Interviewer: How does this starting nanobody sit on its target, the putative beta-lactamase-inhibitor-like PepSY-like domain-containing protein from Duncaniella dubosii?

Target: MTGASSYDVLFASGLEIDFDADGNWTDVDAPRGKVLPAGIVPLEIEEQLPDLSTTTGVNEISRDIYGYELELINGQELAFDTTYKFLGFLD

Starting binder: EVQLVESGGGLVQPGGSLRLSCAASGGTIPVRRFGWFRQAPGKEREFVAAIKWKGGSTAYADSVKGRFTISADNSKNTAYLQMNSLKPEDTAVYYCAKLFATMVTDWGQGTLVTVSS

Backbone model:
């Protein structure tokens, strides 16, 4: 109705995955203070994190047609494009 | 492509309040970051406020801190700007925006706010 067609799945672990209408994930959240399970964040992004932040634990990742946004367990937010190029920190 | 439609603008006296709404539609996913910008006559469009709906992190221009509050309703794919203690210098066309990182990916058409006695 609003043009925002999505659904979510909440796992027993507290992990939540949001999907678009086509079944593609758009957002993956771990519980507060927890890191995402291995394999969710693209390796190409994970490999950059030690050079970008003092923490490498990722609590949330989202994606759309422009790229990826990450939130680290320390609250820092980072953006990457669709080719995994770092775009900057978010305020 | 996301369509953004602002509403709630109008004429208000100094010290008054208005609440702007921005309904998003037409995208394949809900808007995760909304922004509000404004443009006074003869001036550049300037940032007002932004919100990430999930987690609720917010940012404000210094000129509006303490007076304006941005919020979002995930279920309606809608953002709001509560504007209190309005001043004549708040007179502007207010634009809703969809953001990715700090980039505006879609603009609304704007809604006029006039603060005048």
């Amino acid at each position: 109705m609003t043009g925002a067609s999505s659904y979510d799945v909440l796992f027993a672990s507290g992990l939540e995955i949001d999907f678009d209408a086509d079944g593609n994930w758009t957002d993956v959240d771990a519980p507060r203070g927890k890191v995402l399970p291995a394999g969710i964040v693209p390796l190409e992004i994970e490999e950059q994190l030690p050079d970008l932040s003092t923490t490498t634990g990722v609590n949330e990742i989202s994606r759309d047609i422009y790229g990826y946004e990450l939130e680290l367990i320390n609250g820092q937010e980072l953006a990457f494009d669709t080719t995994y190029k770092f775009l900057g920190f978010l305020d | 492509e996301v369509q953004l439609v602002e509403s709630g603008g109008g004429l208000v006296q100094p010290g008054g309040s208005l609440r702007l709404s921005c309904a998003a539609s037409g995208g394949t996913i809900p808007v995760r970051r909304f922004g509000w910008f404004r443009q006074a006559p003869g001036k550049e469009r300037e940032f007002v406020a932004a919100i990430k709906w999930k987690g609720g992190s917010t940012a404000y221009a210094d000129s509006v801190k303490g007076r304006f509050t941005i919020s979002a309703d995930n279920s309606k794919n809608t953002a709001y700007l509560q504007m209190n203690s309005l001043k004549p210098e708040d007179t502007a066309v207010y634009y809703c925006a969809k953001l990715f990182a700090t980039m505006v990916t879609d603009w609304g058409q704007g809604t006029l706010v006039t603060v005048s006695s």

Designer: Numbering each chain sequentially, the binder's R33, K52, K54 and K98 form salt bridges with an acidic face. In CDR3, F100 lies along target residues Y66 to E69, and A101's backbone hydrogen-bonds to target E69. All structures and binding effects here are computed, not measured, and may be mistaken.

Interviewer: Take I29Y+T102N+T105V. CDR1's I29 rests against target D20 and T26, while in CDR3, T102 grazes target L90 and T105 meets target Y66. How does recognition respond?

Designer: Predicted recognition improves, making this variant the reference. Y29 reaches target T26, R63, D64 and I65, V105 stays against target Y66, and N102 hydrogen-bonds to target F89's backbone. The added contacts plausibly help, but no single mutation can take credit.

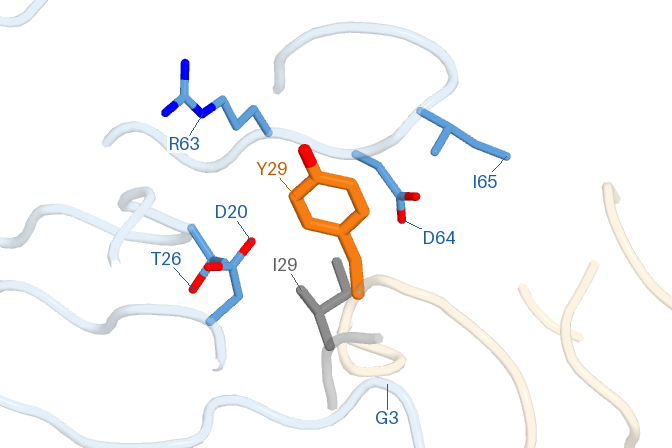
I29Y near target D20, T26 and R63 to I65, with the old side chain gray, the new one orange and target residues blue. Each close-up shows one of several predicted models, with close polar atoms joined by dashes; the text goes by what most predictions agree on, which may be fewer bonds.

Interviewer: N102 has that hydrogen bond and touches target L90. Does N102V outperform the reference?

Designer: No, it is predicted to underperform badly. Valine still touches target L90, but its side chain cannot hydrogen-bond. That loss probably contributes, and its branched shape may also fit poorly.

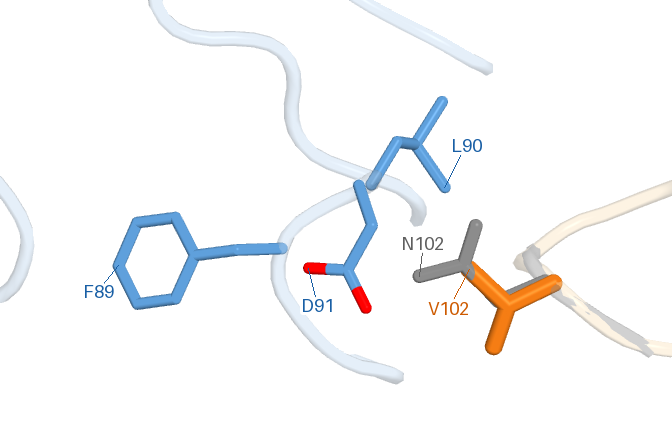
N102V beside target F89, L90 and D91.

Interviewer: CDR1's R32 pairs with target D27, touches S62 and hydrogen-bonds to T26's backbone. Tell me what R32K does to affinity.

Designer: Predicted affinity is about unchanged, so R32 stays. Lysine loses target D27 but bonds to the target backbone at T26 and R63, while binder K54 picks up target E16 and D27. These exchanges may balance out.

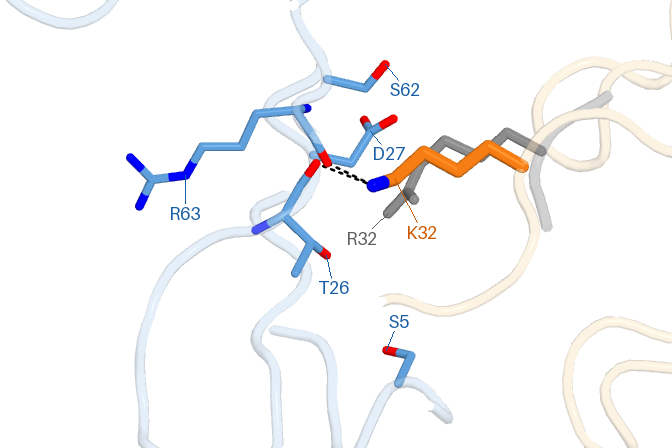
R32K among target T26, D27, S62 and R63.

Interviewer: F100 lies against target D64 and Y66 to E69. Quick check on F100L: gain, loss or wash?

Designer: A large predicted loss. No reliable bound arrangement emerges, so I can't describe new contacts. Leucine is hydrophobic too, which suggests the site needs phenylalanine's particular size and flat shape.

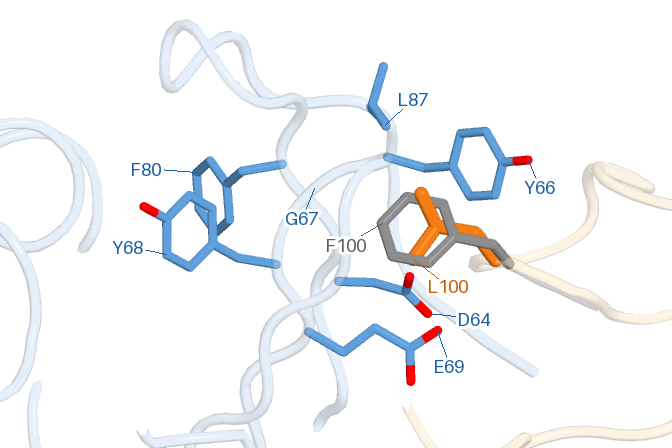
F100L near target D64, Y66 to E69, F80 and L87.

Interviewer: CDR1's G26 just brushes target T2 and G3. True or false: G26N weakens binding.

Designer: False, predicted binding hardly shifts, and glycine stays. Asparagine finds no lasting partner, suggesting that this position contributes little.

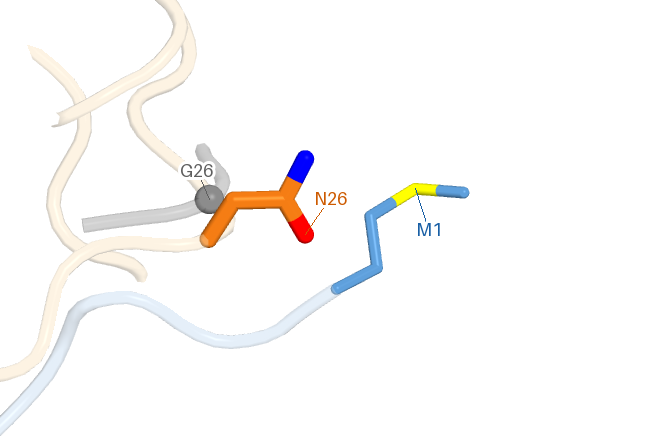
G26N near target M1.

Interviewer: V105 leans on target Y66. Can you help me understand the effect of the reversion V105T?

Designer: Predicted recognition looks essentially the same, and the reference keeps valine. The similarly shaped threonine also meets target Y66, so valine's extra hydrophobicity seems unnecessary.

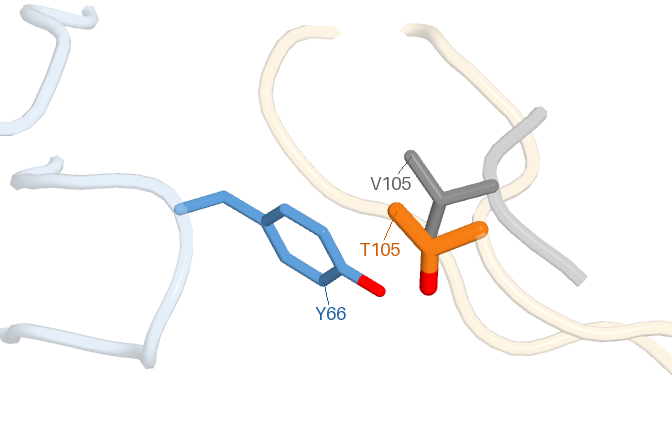
V105T beside target Y66.

Interviewer: Y29 touches target T26 and R63 to I65. Is it correct that reverting it, Y29I, beats the reference?

Designer: No, predicted performance is on par, and Y29 stays. Isoleucine retains target T26 and D64, which apparently suffices. Since either reversion alone changes little, N102 is the likeliest source of the first gain.

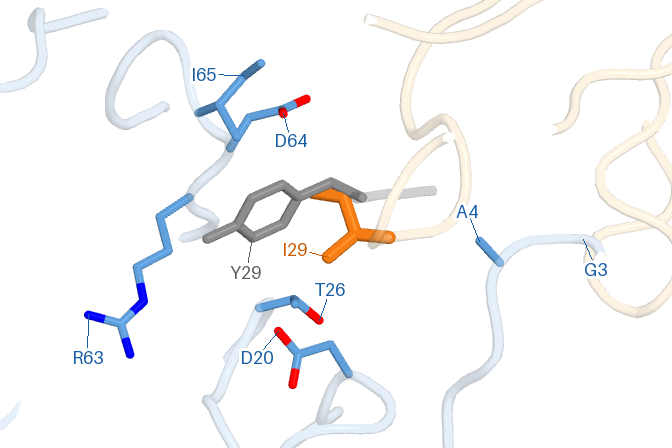
Y29I near target T26 and R63 to I65.

Interviewer: What does G26V+P30M+F100Y do to affinity? G26 skims target T2 and G3, CDR1's P30 touches target A4, and F100 lines the target's D64 to E69 stretch.

Designer: It sharply lowers predicted affinity. V26 meets target A4, M30 meets target A4 and S5, and Y100 hydrogen-bonds to the target backbone at Y68 and F80. However, binder A101 loses its bond to target E69. The added hydroxyl may displace CDR3, though any of these mutations could be responsible.

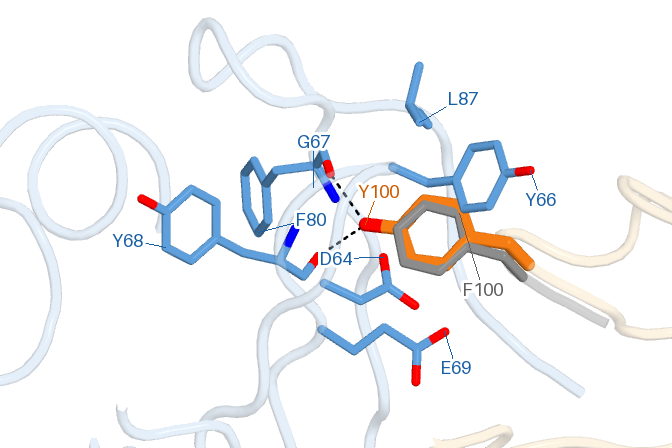
F100Y near target Y66 to E69 and F80.

Interviewer: N102 bonds to target F89's backbone and contacts L90. Is N102F a gain, loss or wash?

Designer: A predicted loss. The ring lies against target F89 and L90, but the hydrogen bond disappears. Hydrophobic contact apparently cannot replace asparagine's polar fit.

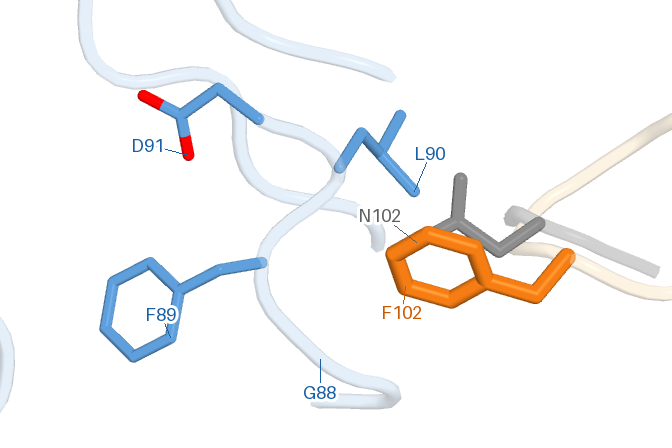
N102F beside target G88 to D91.

Interviewer: CDR2's K54 forms salt bridges with target D18 and D29. True or false: K54Y weakens binding.

Designer: True, predicted binding weakens. Tyrosine only skims target D18, D27 and E60. This acidic cluster probably favors a positive charge, which the neutral ring lacks.

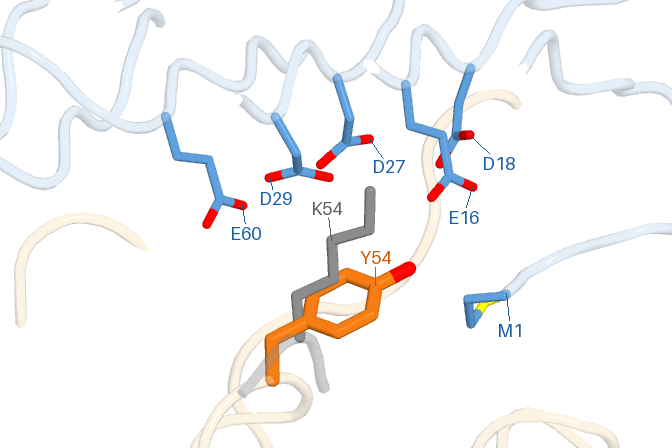
K54Y among target D18, D27, D29 and E60.

Interviewer: How does recognition respond to K54E, which replaces the same partner of target D18 and D29?

Designer: Predicted recognition suffers. Glutamate makes no persistent contact. As with tyrosine, the salt bridges vanish, and the surrounding carboxylates probably repel it too.

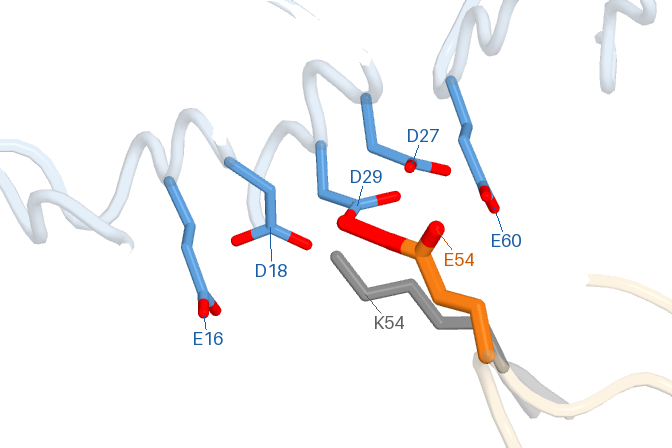
K54E near target E16, D18, D27, D29 and E60.

Interviewer: Back to N102, against target F89 and L90. Would N102H outperform the reference?

Designer: No, it underperforms in the predictions. Histidine keeps both the bond to target F89 and the L90 contact, but neighboring A101 loses its backbone bond to target E69. So hydrogen bonding alone seems insufficient, and asparagine's compact shape probably matters too.

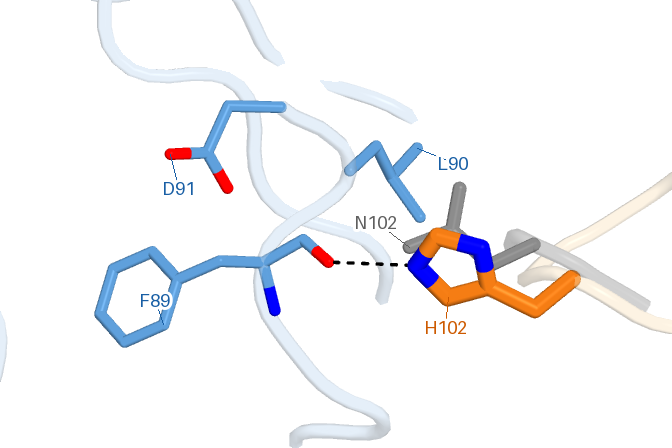
N102H beside target F89, L90 and D91.

Interviewer: Tell me what G26D+R32K+F100L does to affinity. G26 brushes target T2 and G3, R32 engages target T26, D27 and S62, and F100 covers target D64 and Y66 to E69.

Designer: Predicted affinity falls steeply, and the binder's placement becomes uncertain. F100L did that alone, whereas R32K was neutral, so leucine is the likely cause. G26D's own effect is unknown.

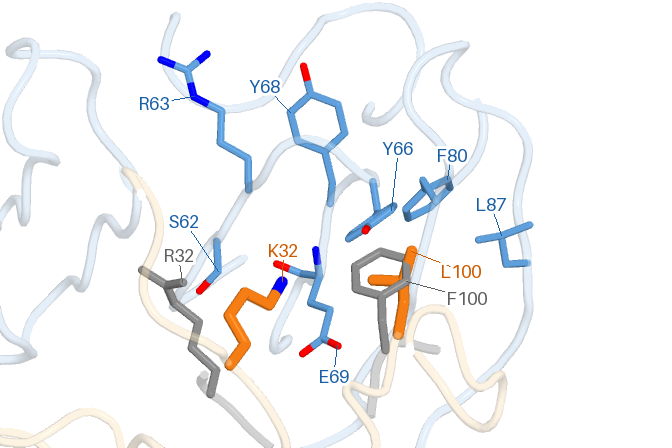
F100L+R32K near target S62, R63, Y66, Y68 and E69.

Interviewer: CDR3's D106 has only slight contact with target Y66. D106L: gain, loss or wash?

Designer: A predicted gain, and it joins the reference. Leucine itself holds no target contact, but the binder's framework E1 now touches and hydrogen-bonds to target Y66, despite nearing the like-charged D64. Removing a negative charge near an acidic surface may help, though the contacts don't settle the cause.

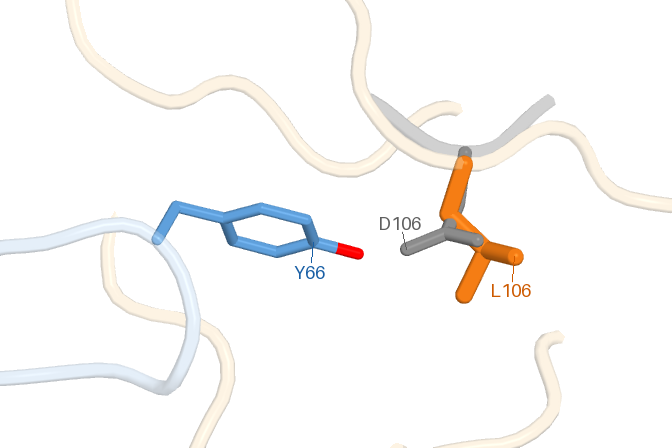
D106L near target Y66.

Interviewer: Y29 sits against target T26 and R63 to I65. True or false: Y29E weakens binding.

Designer: True, predicted binding is much weaker. Glutamate keeps target T26 but sits near target D64, and binder E1 loses its contacts with target I65 and Y66. Since uncharged isoleucine is tolerated, charge repulsion is a likely explanation.

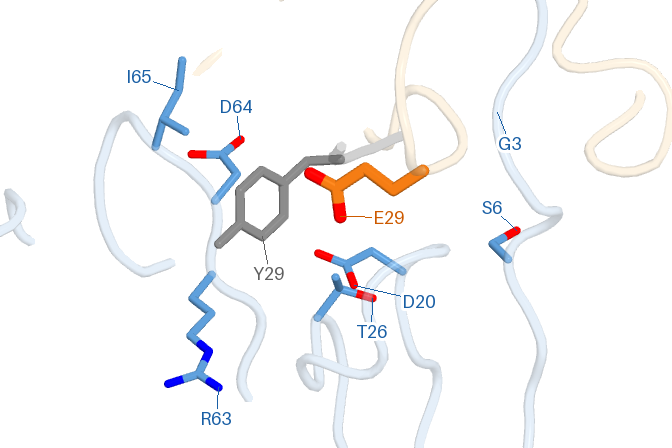
Y29E near target T26, R63, D64 and I65.

Interviewer: CDR2's W53 lightly touches target D18 and D27. What effect does W53T have on recognition?

Designer: Predicted recognition improves, and this becomes the reference. Threonine has no stable target partner, while neighboring K54 trades its salt bridge with target D18 for one with E60. Removing the bulky ring may let that lysine settle better.

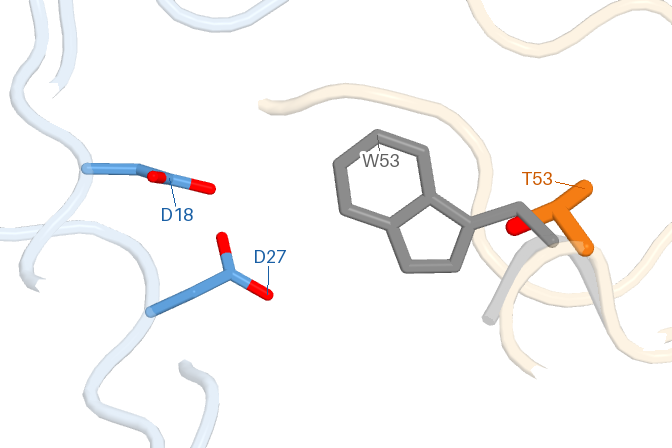
W53T near target D18 and D27.

Interviewer: Which design comes out best overall?

Designer: The one carrying I29Y+W53T+T102N+T105V+D106L. Its predicted binding is far better than the starting design's, and its interface is modelled with confidence.

Final binder: EVQLVESGGGLVQPGGSLRLSCAASGGTYPVRRFGWFRQAPGKEREFVAAIKTKGGSTAYADSVKGRFTISADNSKNTAYLQMNSLKPEDTAVYYCAKLFANMVVLWGQGTLVTVSS

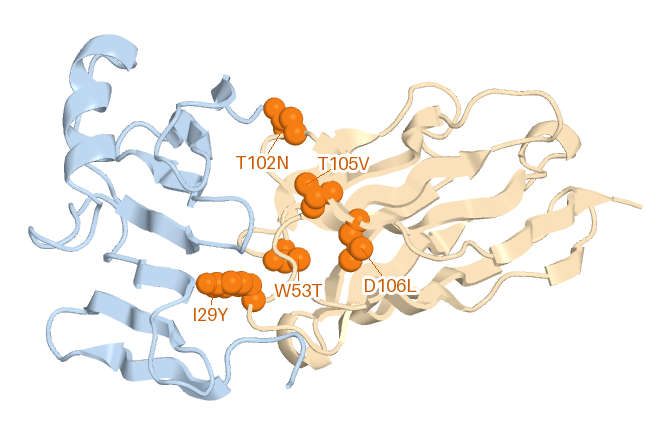
The final complex, with the target pale blue, the binder pale orange and side chains differing from the start as orange spheres.

Interviewer: So what does this target want from a binder?

Designer: The predictions favor a closely fitted CDR3, with F100 along target Y66 to E69, A101's backbone bonded to target E69, and a compact, polar N102 reaching target F89's backbone. They also favor positive side chains facing the target's acids. Binder K54 meets D29 and E60, R32 meets D27 and D64, R33 meets E69 and E77, K52 meets E71 and E77, and K98 meets D64, though the last three go untested.

Elsewhere on the binder, position 29 accepts tyrosine or isoleucine, 32 arginine or lysine, and 105 valine or threonine. Threonine at 53 and leucine at 106 seem to help indirectly. The predictions argue against glutamate at 29, losing the positive charge at 54, leucine at 100, and valine, phenylalanine or histidine at 102.